Scientist: Which surface of the target, a helix-turn-helix DNA binding protein, does this antibody Fv cover?

The target sequence is: MSESISERVAANVRAEAARAKLSQKHIAVALGLSQSSANRRWLGVTPINVDELYALADSFGVPVTTLLPDDTRARVKSA

The starting design is: VH: QITLKESGPTLVKPTQTLTLTCTFSGFSVSANNFRASWIRQPPGKALEWLALILFDDTKRNNPSLKSRLTVTKDTSKNQVVLTMTNMDPVDTATYYCARMSVSLNKYYWGQGTLVTVSS VL: DIQMTQSPSSLSTSVGDRVTITCRASQGIRSYFAWYQQKPGKAPKLLIYEASSLASGVASRFSGSGSGTDFTFTISSLQPEDVATYFCQQYYKLPYTFGQGTKLEIK

This is the structural model for those sequences.
Amino acid sequence: MSESISERVAANVRAEAARAKLSQKHIAVALGLSQSSANRRWLGVTPINVDELYALADSFGVPVTTLLPDDTRARVKSA
Amino acid sequence: QITLKESGPTLVKPTQTLTLTCTFSGFSVSANNFRASWIRQPPGKALEWLALILFDDTKRNNPSLKSRLTVTKDTSKNQVVLTMTNMDPVDTATYYCARMSVSLNKYYWGQGTLVTVSS
Amino acid sequence: DIQMTQSPSSLSTSVGDRVTITCRASQGIRSYFAWYQQKPGKAPKLLIYEASSLASGVASRFSGSGSGTDFTFTISSLQPEDVATYFCQQYYKLPYTFGQGTKLEIK
């Protein structure tokens, strides 16, 4: 079973939120979304857009590339 | 262009409370990617992270100082405020505010303000 | 708290020399690690983030490597403008912590 890019990004967001000890409620507020809409992004059902990724990366204190799929991170890192 | 400027007293007596203000220009403290830290550096010593505040008022303080530190936002003045109680000569340092936008590979520091604590 | 230990504490070398500075974390921090340059009277300047990625506008003679607990910073060919104090930092876990610094001078 392969994950979509949105599912891979969502998994990275969940991992970084756990490391930073930030709740799904914080994520909803950061994205300006209802809890149900934020949950769809949290689960990878609805894609997280670029502006949303940048806001989350700053909340977590990490580069946005940390939230991207590994092959994307490797390409950015080598550049 | 984003700039940060620290302001406040440069001389404080022991036991007094220090209040420092960081004024942001070119960026809103209410933006949903807002993240700012206070960091200090005693003369000739290592940097010490003090506190951070996020756009939604989520706050994290260095545990070694947490009962002494309060960090707040004043959105009407586009400022972040650090309050530090019971100052002591060992707290003499240059105090910096910083916006660390690691997501944009950009790092903004104020020029720093030296606070001397002496009788 | 995660302690960051730099080595050496000071270093004096010649223009054109290769410079190596190391930093050790007291526990694993993966690659949540940065190097800073600080000149007297100035705020720190970010050089390297994520252990090995160059910050915007930073010269290619600067590089970083490592993960986990052991990290290395290298200047491939020292230039006069590189005289500064260099600090490592972990941003894996609060409180964020910095190394004590390495003062780099030219003979």
């Amino acid at each position: 079973m392969s994950e979509s890019i949105s599912e891979r990004v969502a998994a990275n967001v969940r991992a970084e939120a756990a490391r930073a000890k930030l709740s799904q409620k914080h994520i909803a507020v950061a994205l300006g979304l209802s809890q149900s809409s934020a949950n769809r992004r949290w689960l990878g059902v609805t894609p997280i857009n670029v502006d949303e990724l940048y806001a989350l990366a700053d909340s977590f204190g990490v580069p946005v590339t940390t939230l991207l799929p590994d092959d994307t991170r490797a390409r950015v890192k080598s550049a | 262009q984003i700039t940060l400027k620290e302001s406040g007293p440069t001389l404080v007596k022991p036991t007094q409370t220090l209040t420092l203000t960081c004024t942001f220009s070119g960026f809103s403290v209410s933006a949903n990617n807002f993240r700012a830290s206070w960091i200090r550096q005693p003369p000739g010593k290592a940097l010490e992270w003090l506190a951070l505040i996020l756009f939604d008022d989520t706050k994290r303080n260095n545990p070694s100082l947490k009962s002494r530190l309060t960090v707040t936002k004043d959105t009407s003045k586009n400022q972040v405020v650090l309050t530090m109680t019971n100052m002591d000569p060992v707290d003499t340092a240059t105090y910096y505010c910083a916006r660390m936008s690691v997501s944009l590979n950009k790092y903004y520091w104020g020029q720093g303000t030296l606070v001397t604590v002496s009788s | 708290d995660i302690q960051m230990t730099q080595s050496p504490s000071s270093l004096s070398t010649s223009v054109g020399d290769r410079v190596t500075i190391t930093c050790r974390a007291s526990q694993g921090i993966r690659s949540y690690f940065a190097w800073y340059q600080q000149k007297p009277g100035k705020a720190p300047k970010l050089l390297i983030y994520e252990a090995s990625s160059l910050a915007s506008g930073v010269a290619s003679r600067f590089s970083g490597s490592g993960s986990g607990t052991d990290f290395t910073f290298t200047i491939s060919s020292l230039q006069p403008e590189d005289v500064a104090t260099y600090f490592c930092q972990q941003y894996y876990k609060l409180p964020y912590t910095f190394g004590q610094g390495t003062k780099l001078e030219i003979k």

Colleague: It covers several helices and their adjoining loops. One stretch runs from E16 to A30, and the other from Y54 through the acidic D58 to T66. Every structure and binding outcome here comes from computation, with no measurement behind it. Binder residues carry H: or L: for the heavy or light chain, target residues have no prefix, and numbering is sequential along each chain. Each trial is compared with the baseline, the best design so far.

Scientist: The first trial is H:L104R, in CDR-H3. What happens?

Colleague: The leucine has no lasting contact with the target. Predicted affinity is about the same, so the baseline stays. The arginine finds no steady partner either, which probably explains the result.

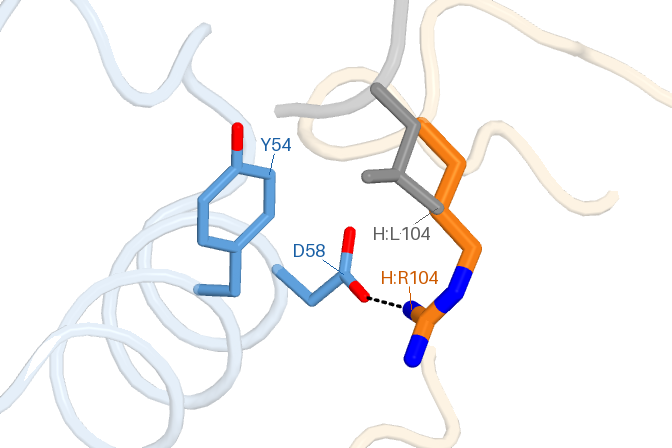
H:L104R is shown with Y54 and D58, the old side chain in gray, the new one in orange and target residues in blue. In every panel, a dashed line is a polar contact in that particular model; some don't hold up in repeat predictions, and the text doesn't count them.

Scientist: What about H:R99N/L:Y92H?

Colleague: H:R99 in CDR-H3 forms a salt bridge with D58, while L:Y92 in CDR-L3 rests against R19 and hydrogen-bonds to it through its own backbone. The pair ranks about level with the baseline and is not kept. The histidine still lies against R19, but the bridge and the hydrogen bond are gone, suggesting that neither is essential here.

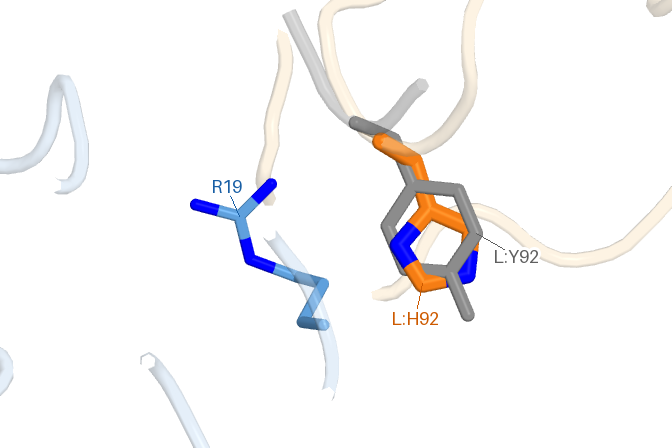
L:Y92H is shown with target R19.

Scientist: And H:L54W, in CDR-H2?

Colleague: The leucine only grazes H26 and S59. Predicted affinity is far higher with tryptophan, and this becomes the baseline. The indole lies against L22, H26 and S59 and hydrogen-bonds to the S59 backbone. It likely fills space that leucine leaves empty, with its ring NH adding a polar anchor.

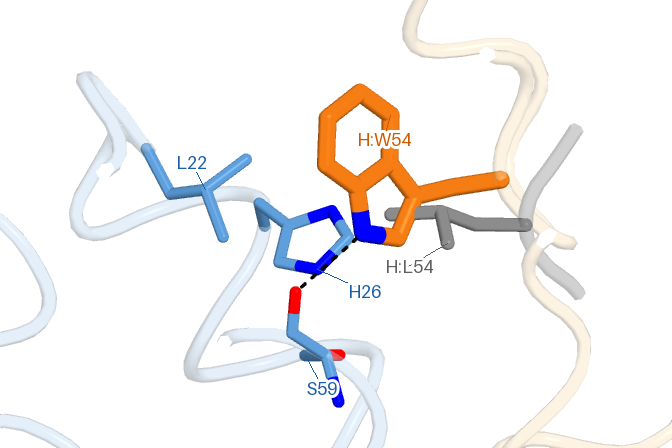
H:L54W appears with target L22, H26 and S59.

Scientist: How does H:S101D fare?

Colleague: This CDR-H3 serine sits just within reach of D58. The variant ranks worse and is dropped. Aspartate puts a negative charge beside that of D58, so repulsion is a likely cause. A salt bridge between L:R30 and E16 also disappears.

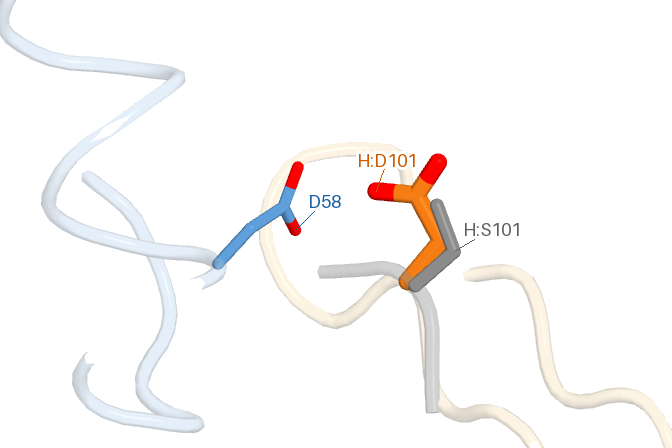
H:S101D is drawn with target D58.

Scientist: What does L:L94Y do in CDR-L3?

Colleague: The leucine has no stable hold on the target. With tyrosine the design is predicted to bind better, and the substitution is carried forward. The ring settles against A20 and K21, and there is a hydrogen bond to the A20 backbone. The longer, polar-tipped side chain seems to reach a helix end that leucine cannot use.

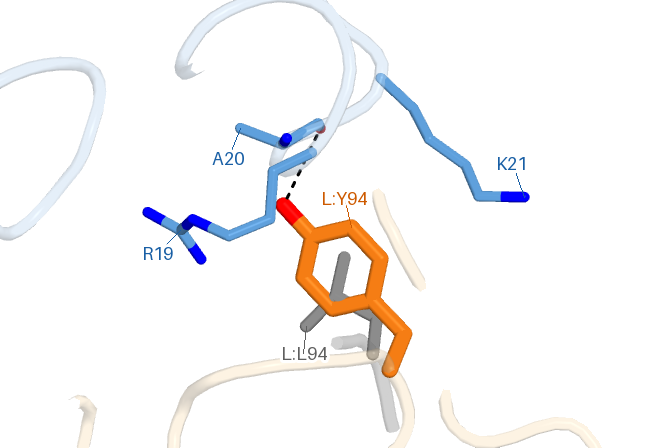
L:L94Y is shown with target R19, A20 and K21.

Scientist: Suppose the trial is H:W54F/L:Y91W.

Colleague: H:W54 touches L22, H26 and S59 and bonds to the S59 backbone, while the backbone of L:Y91 in CDR-L3 bonds to R19. The pair scores far below the baseline and is set aside. Phenylalanine keeps L22 and H26 but loses S59. L:W91 retains the R19 bond and adds one to the G61 backbone. Losing the indole is a plausible cause, though the two effects are not separated.

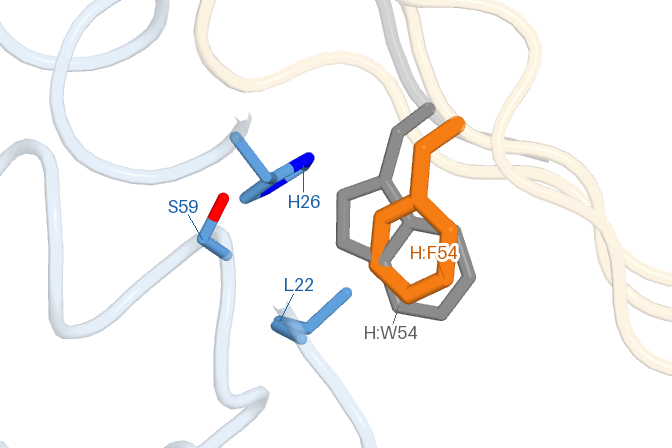
H:W54F appears with target L22, H26 and S59.

Scientist: What comes of H:R35Q, in CDR-H1?

Colleague: The arginine leans on S59 and hydrogen-bonds to its backbone. Predicted affinity decreases, so arginine stays. Glutamine bonds to the backbones of D58 and S59, so hydrogen bonding alone does not explain the drop. Arginine's length and positive charge may suit this helix end, near the acidic D58.

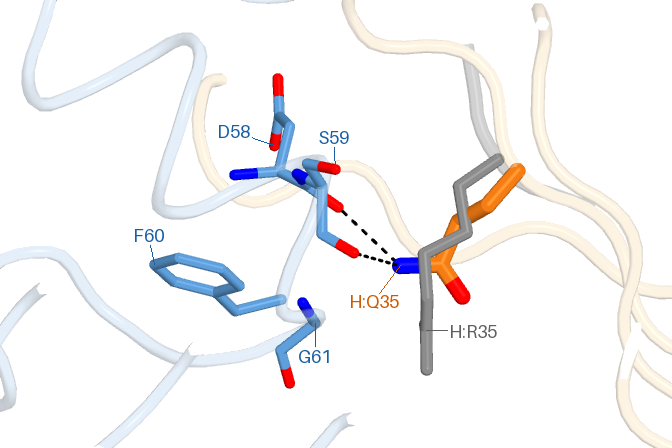
H:R35Q is drawn with target D58, S59, F60 and G61.

Scientist: And H:L104R on the present baseline?

Colleague: The leucine still has no steady partner. Again the ranking hardly moves, and the substitution is not kept. Arginine makes no lasting contact, and H:S103 loses its hydrogen bonds to D58 at no evident net cost.

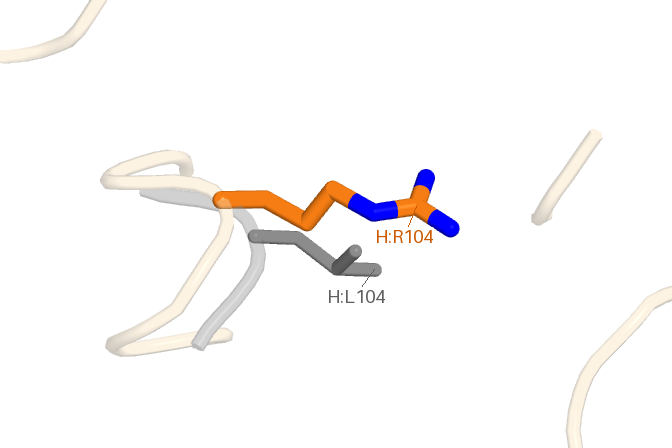
H:L104R is shown with no target residue close enough to draw.

Scientist: How about H:N32S/L:S31N, in the first CDR of each chain?

Colleague: H:N32 sits against A30 and bonds to its backbone, whereas L:S31 has no regular contact. This design is predicted to bind worse and is dropped. H:S32 merely brushes V29 and A30, and L:N31 engages nothing steadily. Serine may be too short to keep the A30 bond, although the light-chain substitution could contribute.

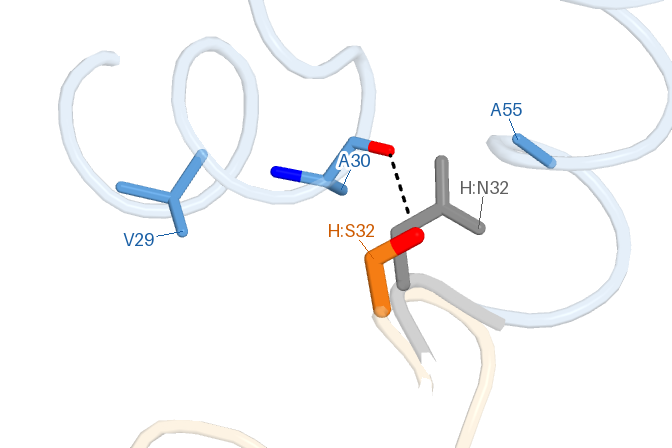
H:N32S appears with target V29, A30 and A55.

Scientist: What happens with H:R60V?

Colleague: This CDR-H2 arginine lies along K21 and hydrogen-bonds to its backbone. Predicted affinity is essentially unchanged, and the baseline stands. Valine gives up those contacts, so they appear to add little.

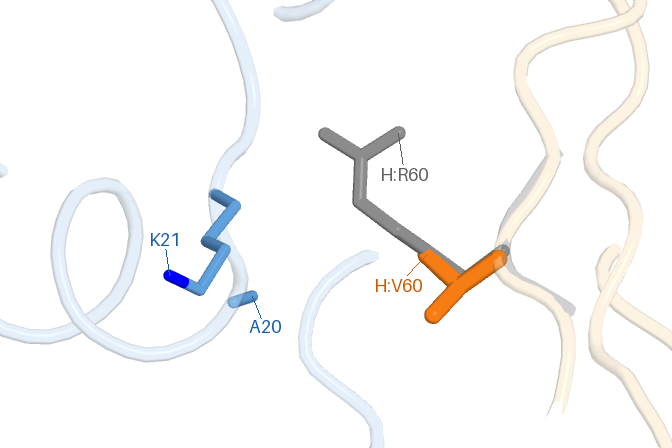
H:R60V is shown with target A20 and K21.

Scientist: And with H:R35L?

Colleague: The arginine, as before, touches S59 and bonds to its backbone. Leucine ranks worse and is not adopted. It only skims D58 and S59, and its side chain cannot hydrogen-bond. Together with the glutamine result, this suggests a preference for a long, positively charged donor.

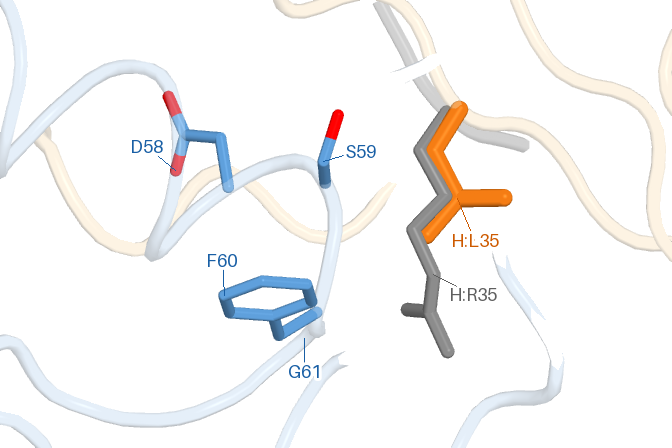
H:R35L is drawn with target D58, S59, F60 and G61.

Scientist: What about H:V102Y/H:L104R, both in CDR-H3?

Colleague: The valine touches Y54, A57, D58 and P63, and its backbone bonds to D58. The leucine remains unengaged. Predicted affinity increases, and both substitutions enter the baseline. H:Y102 lies across G61, V62 and P63, while H:R104 meets Y54 and forms a salt bridge with D58. H:S101 gains a hydrogen bond to D58, and H:S103 trades its D58 bonds for one to the V64 backbone. The loop seems to reseat itself. Arginine alone makes little difference, but tyrosine is not tried alone, so the gain belongs to the pair.

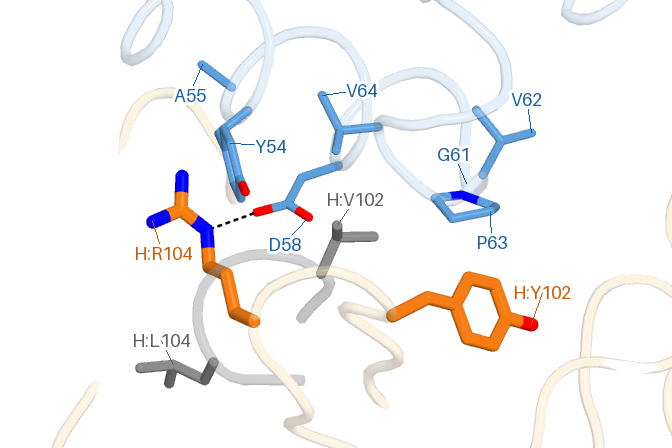
H:V102Y/H:L104R is shown with target residues including Y54, D58, G61, V62 and P63.

Scientist: How does H:W54L/L:Y94I compare?

Colleague: The tryptophan covers L22, H26 and S59, the tyrosine covers A20 and K21, and each bonds to the target backbone. Predicted affinity is far lower, so both aromatics stay. Leucine reaches L22 and H26 but not S59, and isoleucine has no stable contact. Both losses probably matter, given the earlier single substitutions, but their shares are unknown.

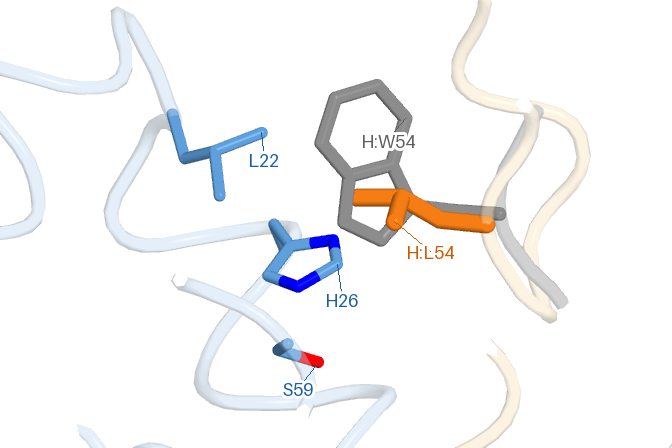
H:W54L appears with target L22, H26 and S59.

Scientist: What does H:S101R do?

Colleague: The serine now hydrogen-bonds to D58. The variant scores below the baseline and is discarded. Despite its complementary charge, arginine makes only glancing contact with D58, while H:S103 loses V64 and H:R104 loses Y54. Since aspartate also ranks worse, a small, neutral side chain seems to fit here.

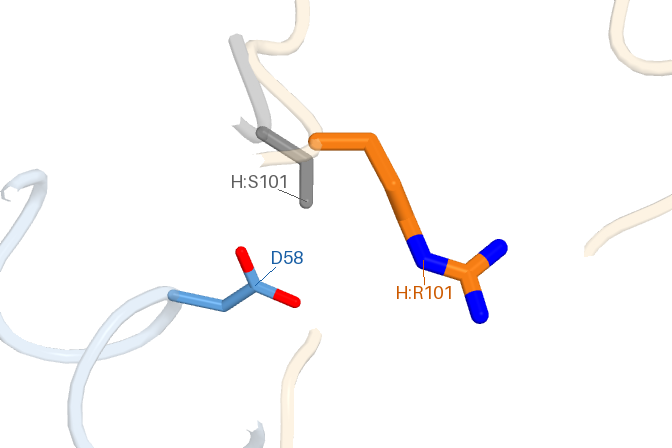
H:S101R is drawn with target D58.

Scientist: And H:D56Y, in CDR-H2?

Colleague: The aspartate sits against H26 and hydrogen-bonds to it. Tyrosine is predicted to bind far worse and is not kept. It contacts V29 instead, H:F55 also loses H26, and hydrogen bonds from H:S101 and H:S103 vanish. A short acidic partner for the histidine may help position the surrounding interface.

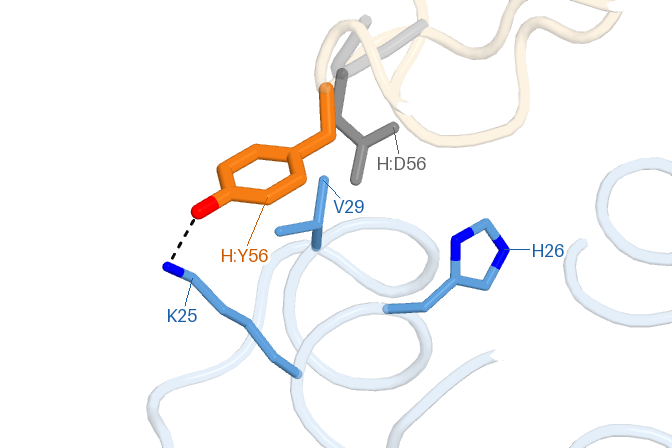
H:D56Y is shown with target K25, H26 and V29.

Scientist: What about L:Y32H, in CDR-L1?

Colleague: The tyrosine hydrogen-bonds to E16 and touches E16, R19 and V62. The two designs rank about equally, so tyrosine remains. Histidine bonds to E16 and R19 and rests on R19, V62 and T66. Nearby, L:R30 gains a salt bridge with E16 but approaches the like-charged R19. Either polar ring appears to serve.

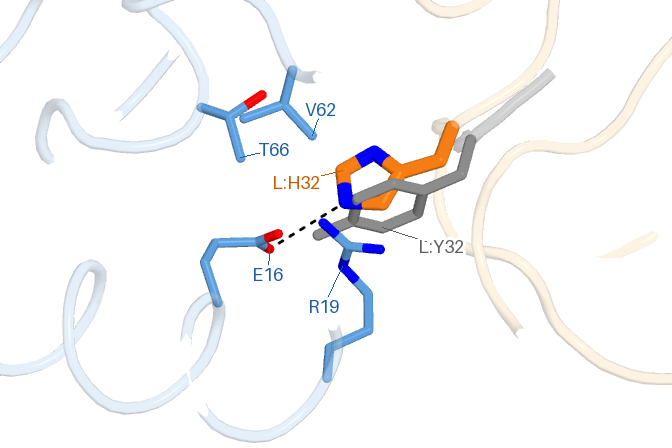
L:Y32H appears with target E16, R19, V62 and T66.

Scientist: How does H:R104Y fare?

Colleague: The arginine contacts Y54 and bridges to D58. Predicted affinity holds about steady, and the baseline keeps arginine. Tyrosine lies against both residues without a salt bridge, which suggests that packing can stand in for the charge.

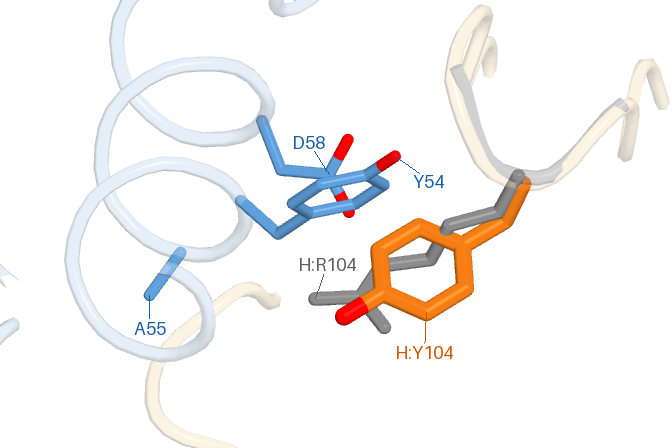
H:R104Y is drawn with target Y54, A55 and D58.

Scientist: And H:R35Q on this baseline?

Colleague: Here the arginine touches S59 and G61 and bonds to the S59 backbone. Glutamine again ranks worse and is dropped. It bonds to the F60 backbone instead. Some packing appears elsewhere, but H:W54 loses its hydrogen bond to S59, and H:S101 its bond to D58. Arginine may therefore support its neighbours too.

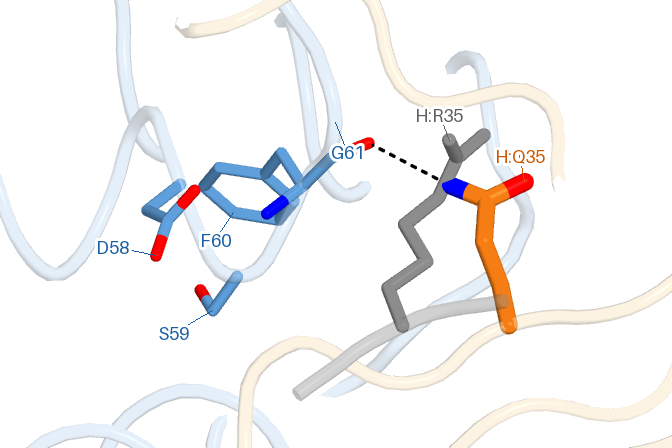
H:R35Q is shown with target D58, S59, F60 and G61.

Scientist: Which design is best overall?

Colleague: The one carrying H:L54W/H:V102Y/H:L104R/L:L94Y. It ranks far better than the start, and its interface is predicted with confidence.

Its sequence is: VH: QITLKESGPTLVKPTQTLTLTCTFSGFSVSANNFRASWIRQPPGKALEWLALIWFDDTKRNNPSLKSRLTVTKDTSKNQVVLTMTNMDPVDTATYYCARMSYSRNKYYWGQGTLVTVSS VL: DIQMTQSPSSLSTSVGDRVTITCRASQGIRSYFAWYQQKPGKAPKLLIYEASSLASGVASRFSGSGSGTDFTFTISSLQPEDVATYFCQQYYKYPYTFGQGTKLEIK

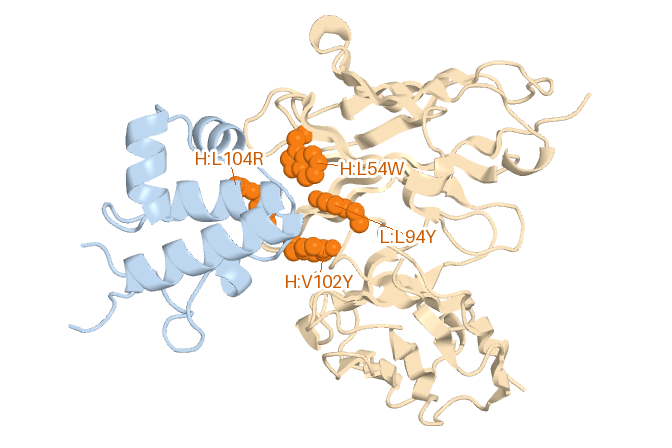
The whole final complex shows the target in pale blue and the binder in pale orange, with side chains that differ from the start as orange spheres.

Scientist: So what does this target want from a binder?

Colleague: The predictions favor aromatics that both pack and hydrogen-bond to exposed backbone: above all tryptophan at H:54, against L22, H26 and S59, and then tyrosine at L:94, against A20 and K21. They also favor arginine at H:35 for the S59 backbone, aspartate at H:56 for H26, a small serine at H:101 beside D58 and, less certainly, asparagine at H:32 for A30. Tyrosine at H:102, over the loop from G61 to P63, is favored in combination with arginine or tyrosine at H:104.

H:60, H:99, L:32 and L:92 tolerate the substitutions tried, so a modelled contact is not necessarily an important one. The changes to avoid are smaller side chains at H:54, neutral replacements at H:35, aliphatic ones at L:94, a bulky ring at H:56, and charge or bulk at H:101.